# Designing a Binder for a Sen15 Domain-Containing Protein

The target is a tRNA-splicing endonuclease subunit Sen15 domain-containing protein from Phaffomycetaceae.

Target sequence: MSALHQVKQNLLFYSLWTDVKEVPLKEETVLSGIPKNHLLGDDEEEGNQGGVPAPIKPEFVLPIMLGEQLTPSRLSTVFEQLHSPKRLVAGVVNDDGTVVYYIVHNGIAKPKKN

Starting binder sequence: SKFFYIEPEAQDFESLIIWARLNLDLLKEEYEIAKKNLSDKERKDALKYLAKNLKRIIKEIPDDIDEEIKKEIKKLLKKVEKDQ

Backbone model:
Amino acid sequence: MSALHQVKQNLLFYSLWTDVKEVPLKEETVLSGIPKNHLLGDDEEEGNQGGVPAPIKPEFVLPIMLGEQLTPSRLSTVFEQLHSPKRLVAGVVNDDGTVVYYIVHNGIAKPKKN
Amino acid sequence: SKFFYIEPEAQDFESLIIWARLNLDLLKEEYEIAKKNLSDKERKDALKYLAKNLKRIIKEIPDDIDEEIKKEIKKLLKKVEKDQ
């Protein structure tokens, strides 16, 4: 079973994302979807406008197998084809079939102070 | 962009080790880009960014887990700091 299908299954049935779709790119296929909850780090991206929570936005998910490399060339190509969002989620399929998620920031990100 | 940073969603032990390896491999190549392909100004800014990210990884990775990953991170940090 490919990383794409394992991550798609995990998003739908374990992480409970909605509107999950395959997004074919030139050299690989990613996923898009709407997270169930705000991702870690959203406080900085929300801009905290008087405490009103922002709507949860669609995110892209790049499925990879454990041990795959995320090179700057690969990431630049993926980001450019997605019209340069500020970030994407990497879904890493572990040896036991679990999926672990990481946020990949496009460019220099401000680190959390707290 | 040519520079990227990876943050974990989960903070458990195994997730942090995978996170550290992904970041280290990425930052190694970003260091080569900064060293070879940027103006002096851009290179200095990129090296500050790389050093900050490497220091953050050292702080967040558990002390007693993969000594090889820790040694590689510290080695890259020393190269980055020497070039600043």

Everything said here about structure or binding is estimated from computed models, and no experiment has yet tested it.

## The N-terminal loop and the start of helix 1

Say whether K2->R, F3->L, E7->Q and R56->K together raise binding. In the binder's first loop, K2 lies near the target's P72 and S76, F3 pairs backbone to backbone with G107, and E7 pairs with I103 while bonding to and packing against H105. R56, on helix 2, sits loosely near K112.

Prediction: they don't; they lower it by a large margin. R2 gains hydrogen bonds to the backbone of N106 and G107, but Q7 loses its packing on H105, and S1 loses its contacts with S76 and N106. Glutamine lacks glutamate's negative charge, which may matter beside H105, though four changes share the result.

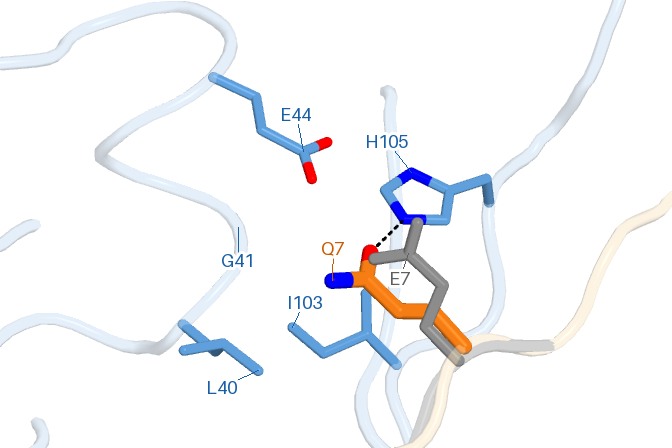
Close-up of E7->Q, with the old side chain gray, the new one orange, and target residues L40, G41, E44, I103 and H105 blue. Here and below, any dashes link polar atoms that lie close in one sampled model; the description keeps to bonds found in a majority of the models.

For a report that needs a short answer: what is the expected effect of F4->I with S15->T? F4 is a loop residue resting on the target's P72, L75, S76, F79 and N106. S15, early in helix 1, gives a backbone hydrogen bond to Y102.

Prediction: expected to diminish binding, and greatly. The model finds no reliable placement for either new residue. Isoleucine is greasy but has no aromatic ring, so it may fill the F4 site poorly; the pair can't be separated.

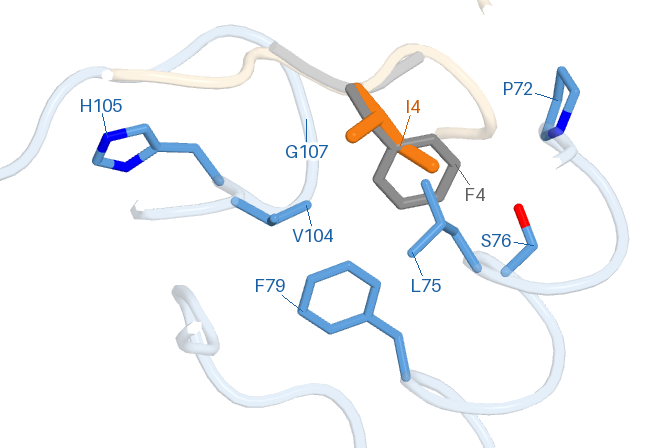
Close-up of F4->I near target residues P72, L75, S76, F79, V104, H105 and G107.

Any binding penalty from S15->A and I33->T? S15 is still the backbone partner of Y102, and I33, farther along helix 1, packs on P72.

Prediction: yes, a large penalty. A15 keeps the backbone bond, while T33 has no lasting contact with the target. Threonine is more polar than isoleucine, so it probably suits the greasy P72 less well.

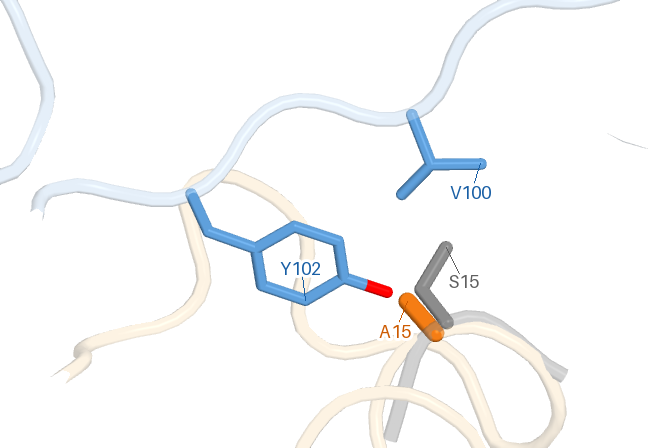
Close-up of S15->A beside target residues V100 and Y102.

## Helix 2, the loop's end and P72

Does the candidate with E30->N and Y49->K leave affinity intact? E30, on helix 1, is only loosely near P72. Y49, on helix 2, packs against I108.

Prediction: no, affinity drops sharply. Neither new residue settles into a trustworthy position. Lysine swaps an aromatic ring for a charged chain, a likely poor trade beside I108.

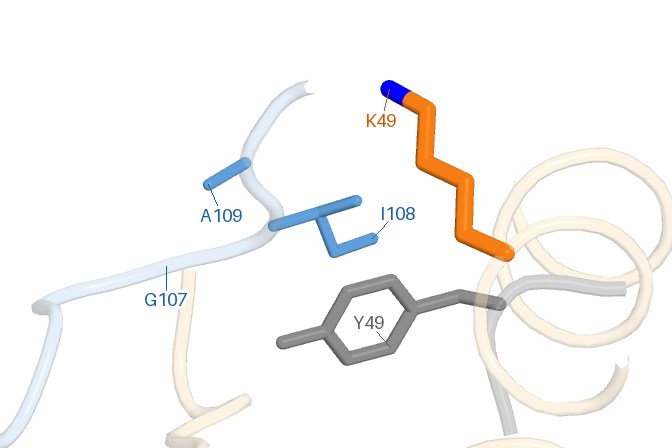
Close-up of Y49->K near target residues G107, I108 and A109.

A basic question: what do P8->W and I33->V do to affinity for the target? P8, near the loop's end, packs on Y102, and I33 packs on P72.

Prediction: they reduce it, by a lot. W8 still reaches Y102, but V33 loses P72, and contacts from S1 and E9 disappear as well. Valine is smaller than isoleucine and may simply fall short; the tryptophan's own share is unknown.

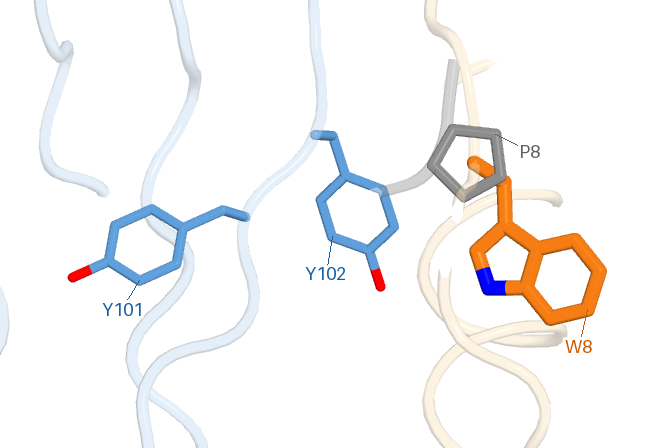
Close-up of P8->W beside target residues Y101 and Y102.

Could E29->A with I33->T weaken the interaction? On helix 1, E29 packs on T71 and P72, and I33 adds to the cover over P72.

Prediction: yes, it likely weakens it considerably. A29 keeps P72 but gives up T71, and T33 holds nothing steadily. Two smaller or more polar side chains probably leave this patch less well covered.

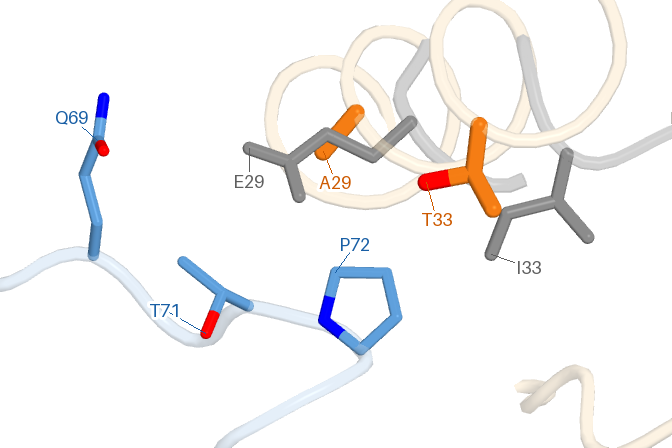
Close-up of E29->A and I33->T near target residues Q69, T71 and P72.

## The loop, helix 1 and Y102

Say whether S1->R, F4->Q, I6->L and L26->Y raise binding. S1 bonds through its backbone to S76 and packs on N106; F4 covers P72, L75, S76, F79 and N106; I6 packs on Y102 and V104; L26, on helix 1, packs on T71, P72 and L75.

Prediction: they don't; binding falls by a large margin. Q4 gains a hydrogen bond to N106 but loses P72 and S76, and L6 loses Y102. Y26 keeps all its partners. A polar glutamine likely suits the greasy F4 site badly, though the blame can't be divided.

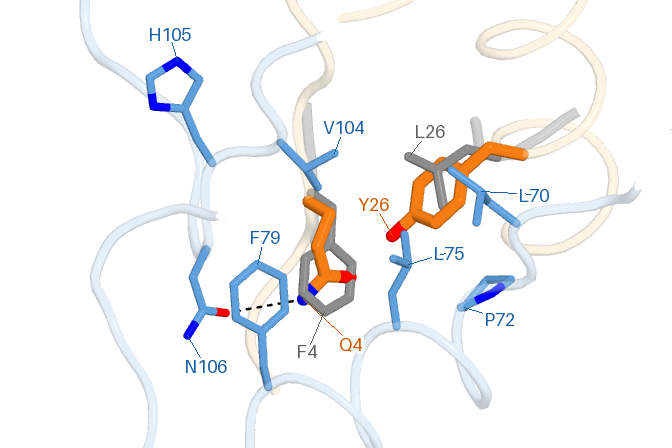
Close-up of F4->Q and L26->Y near target residues L70, P72, L75, F79, V104, H105 and N106.

In brief, what is the expected effect of E9->K, S15->N, W19->Y and E30->F? E9 ends the loop, pairing with Y101 through its backbone, bonding to the backbone of L40 through its side chain, and packing on L39, L40, Y101 and I103. S15 and W19 both meet Y102, and E30 lies near P72.

Prediction: expected to diminish binding greatly. None of the four has a dependable modeled position, so the contacts explain little. Lysine does reverse the charge at position 9, one possible cause among several.

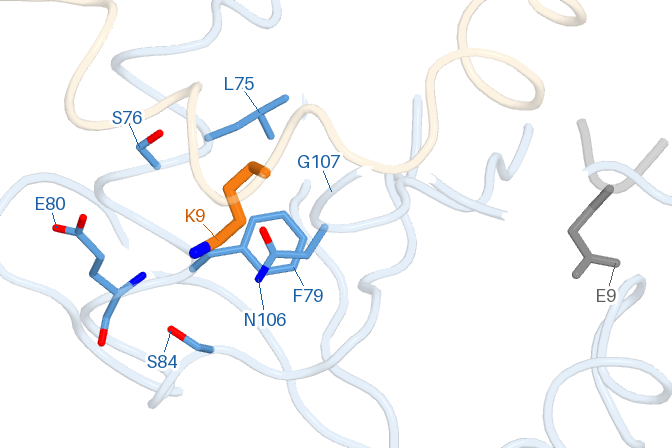
Close-up of E9->K, the candidate laid onto the earlier design's pose, with target residues L75, S76, F79, E80, S84, N106 and G107.

Any binding penalty from S15->T and W19->G? S15 offers Y102 a backbone hydrogen bond, and W19 packs its large ring on the same tyrosine.

Prediction: none; it's a clear bonus, and both changes enter the working design. T15 keeps the backbone bond and adds packing on Y102, while G19 makes a backbone bond to Y102 in place of the ring's packing. Glycine has no side chain, so it may let the helix backbone come closer.

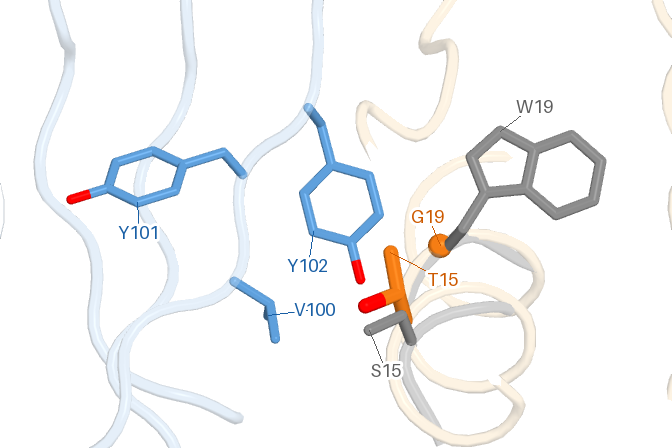
Close-up of S15->T and W19->G near target residues V100, Y101 and Y102.

## The loop's pairing and the far side of helix 1

Does F4->P with Y5->H leave affinity intact? F4 still fills its site around P72, L75, S76, F79 and N106, and Y5 pairs backbone to backbone with H105 and packs on it.

Prediction: no, affinity drops heavily. Neither residue is placed with confidence. Proline lacks both the aromatic ring and a backbone N-H to donate, so it may disturb this stretch of loop; histidine's part is unclear.

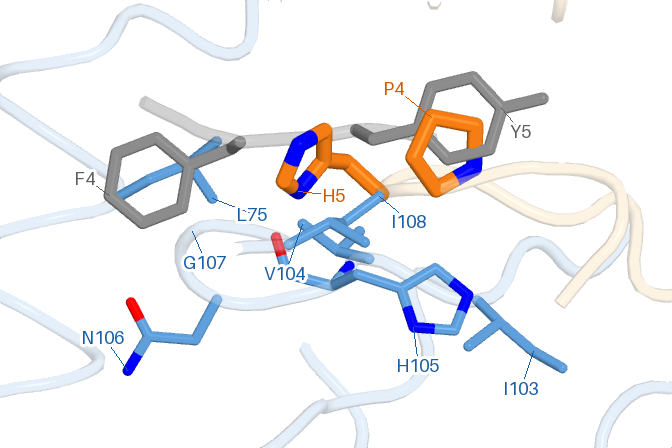
Close-up of F4->P and Y5->H, the candidate laid onto the earlier design's pose, with target residues L75, I103, V104, H105, N106, G107 and I108.

What, to ask it simply, do E9->D and I33->W do to affinity? E9 holds L39, L40, Y101 and I103, and I33 packs on P72.

Prediction: they reduce it strongly. D9 keeps only faint contact with L40 and Y102, and W33 finds no stable partner. Aspartate has the same charge but a shorter side chain, which may explain the lost reach.

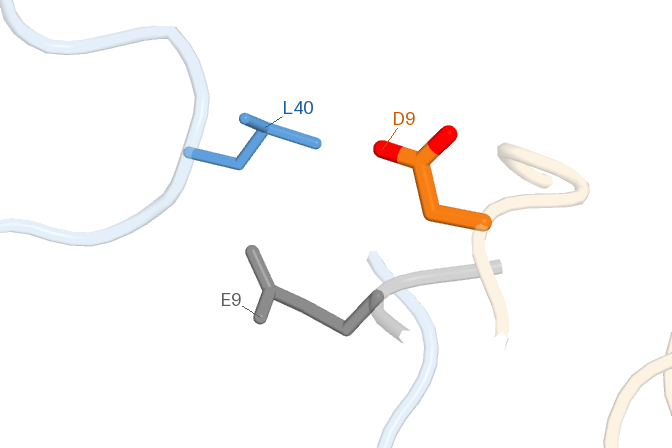
Close-up of E9->D, the old binder laid onto the new pose, with target residue L40.

Could E29->M with D45->N weaken the interaction? E29 now hydrogen-bonds to Q69 and packs on T71 and P72. D45, on helix 2, has no steady target contact.

Prediction: yes, it likely weakens it a great deal. M29 packs on all three residues but can't replace the hydrogen bond to Q69. That lost polar contact is a plausible factor, as are S1's lost contacts.

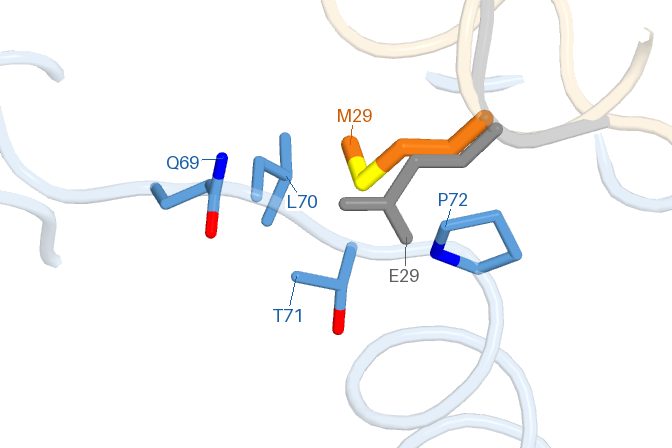
Close-up of E29->M near target residues Q69, L70, T71 and P72.

## Positions 4 and 9, at the target's strands and helix

Say whether F4->Y, E9->L, E14->I and L22->F raise binding. F4 and E9 hold the sites already described; on helix 1, E14 hydrogen-bonds to N94, and L22 packs on Y102.

Prediction: they don't; they lower it severely. Y4 gains a hydrogen bond to the backbone of S76, and L9 keeps its pairing with Y101. I14, however, loses the bond to N94, as a greasy side chain must, and F22 leaves Y102 for I64, L70 and V92. The losses on helix 1 may outweigh the gains.

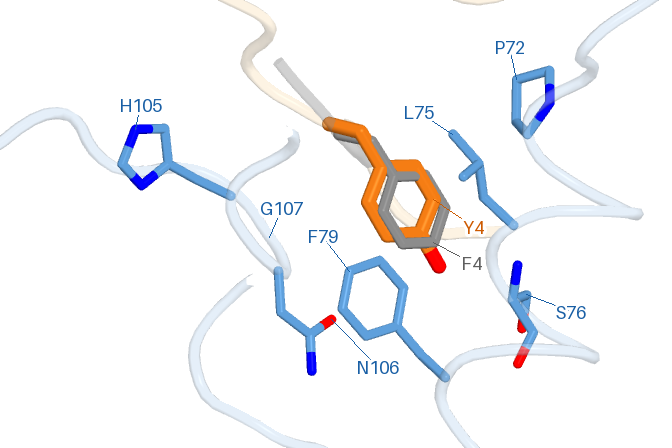
Close-up of F4->Y near target residues P72, L75, S76, F79, H105, N106 and G107.

What is the expected effect of a candidate with just E9->L and D25->Y? E9 packs on L39, L40, Y101 and I103, and D25, on helix 1, packs on Q69.

Prediction: expected to enhance binding clearly, so both changes join the working design. L9 keeps all four packing partners and adds Y102, giving up only the side-chain bond to L40's backbone. Y25 stays on Q69. A greasy leucine probably suits these mostly greasy and aromatic neighbors.

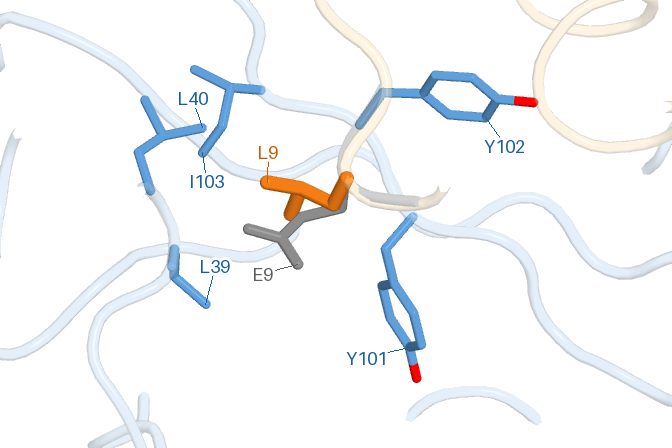
Close-up of E9->L near target residues L39, L40, Y101, Y102 and I103.

Any penalty from F4->Y, Y25->N, K48->D and I57->A? F4 has its familiar partners and Y25 rests on Q69, while K48 and I57, on helix 2, have no steady target contact.

Prediction: none; it's another clear bonus, and all four are kept. Y4 holds every F4 partner, adds V104 and G107, and bonds to the backbone of S76. N25 and D48 touch the target only lightly, and A57 not at all. Tyrosine keeps the ring and adds a polar hydroxyl, a likely but unisolated advantage.

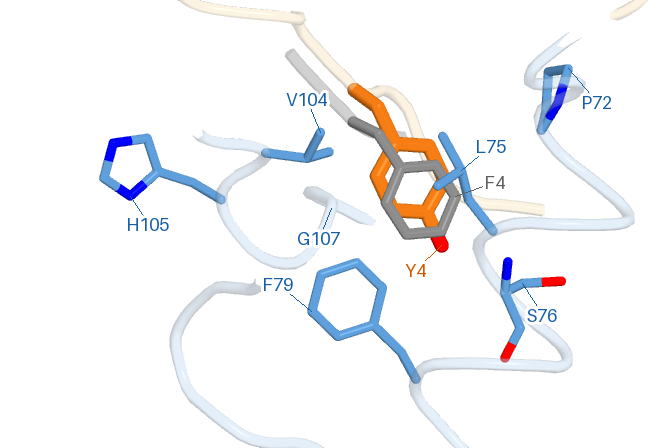
Close-up of F4->Y near target residues P72, L75, S76, F79, V104, H105 and G107.

## K2, L26 and the G107 to A109 loop

Does K2->T with E30->Q leave affinity intact? K2 now packs on G107, I108 and A109, and E30 packs on P72.

Prediction: no, affinity drops markedly. T2 shifts to N106, while Q30 stays on P72. Threonine is much shorter than lysine and probably can't span the same loop.

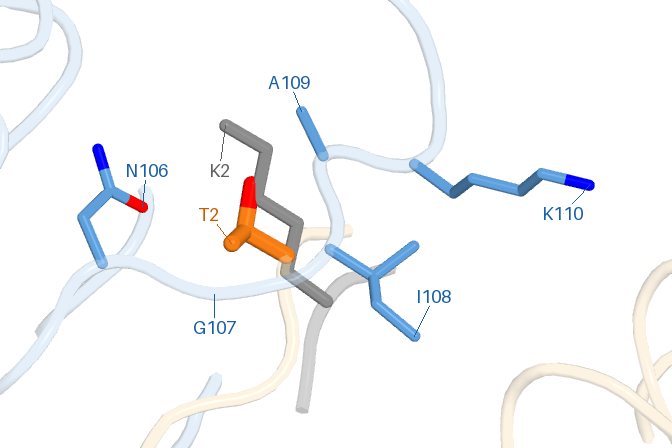
Close-up of K2->T near target residues N106, G107, I108, A109 and K110.

And what do F3->M and L26->F do to affinity? F3 pairs with I108 through its backbone and packs on P111; L26 packs on T71 and P72.

Prediction: they reduce it substantially. M3 pairs with G107 instead and loses P111, while F26 actually gains L75. K2 also loses its three packing partners. The contacts are mixed and don't settle the cause.

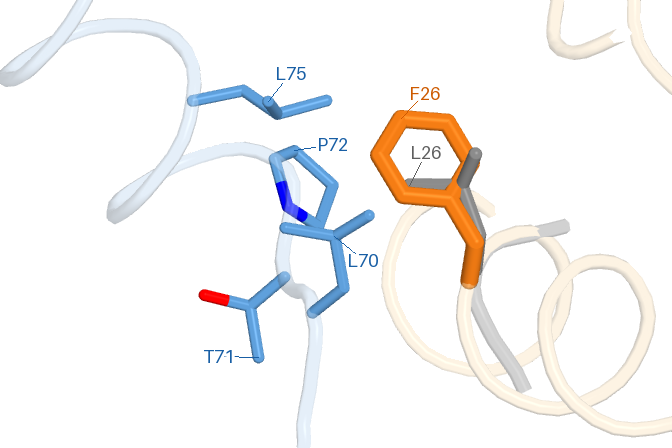
Close-up of L26->F near target residues L70, T71, P72 and L75.

Could K2->N, Y5->M, D45->I and D48->A weaken the interaction? K2 packs on G107, I108 and A109. Y5 lies lightly against I103, V104 and H105, and D45 and D48 are loosely near K113.

Prediction: yes, it likely weakens it badly. M5 and I45 both gain packing on I108, but N2 leaves the loop K2 covered. Asparagine is shorter and uncharged, which may cost more than the new contacts return.

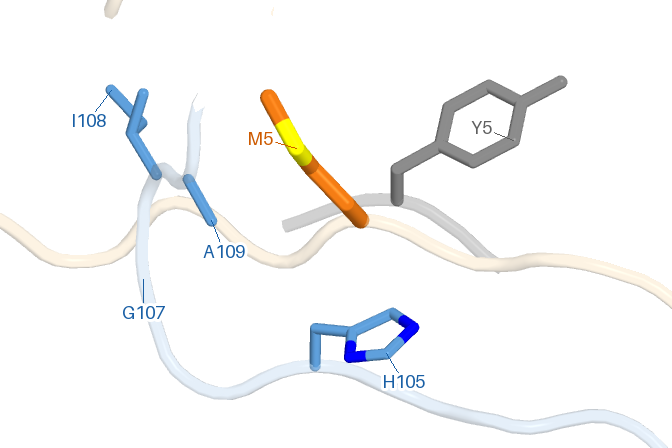
Close-up of Y5->M near target residues H105, G107, I108 and A109.

## The final design

The overall best is the working design with Y4, L9, T15, G19, N25, D48 and A57, predicted to bind far better than the start.

Final binder sequence: SKFYYIEPLAQDFETLIIGARLNLNLLKEEYEIAKKNLSDKERKDALDYLAKNLKRAIKEIPDDIDEEIKKEIKKLLKKVEKDQ

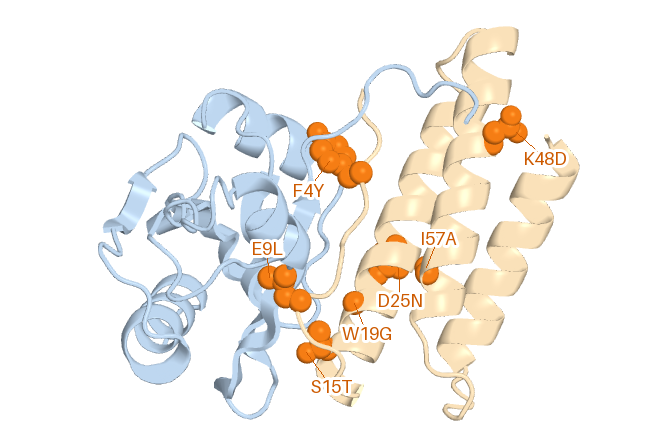
The whole final complex, with the target pale blue, the binder pale orange, and side chains that differ from the start as orange spheres.

## What this target wants from a binder

The predictions favor a large aromatic residue at binder position 4, set among the target's P72, L75, S76 and F79. Isoleucine, glutamine and proline all appear in losing candidates. Tyrosine appears in one loss and one gain, so its advantage is likely, not proven.

At position 9, leucine suits L39, Y101, Y102 and I103 better than lysine or aspartate seems to, though it too has one loss in mixed company. Along Y102, T15 and G19 are favored as a pair; neither was tested alone.

Around P72, the models favor keeping L26, E29, E30 and I33, since every candidate that changes one of them falls. Near the G107 to A109 loop, they favor a long, charged lysine at position 2 and an aromatic at 49. Arginine at 2 also lost, but among other changes.

What to avoid, on this evidence, is polar or shortened side chains where the target is greasy, and giving up E14's bond to N94. Because every candidate combined changes, these remain leanings, not rules.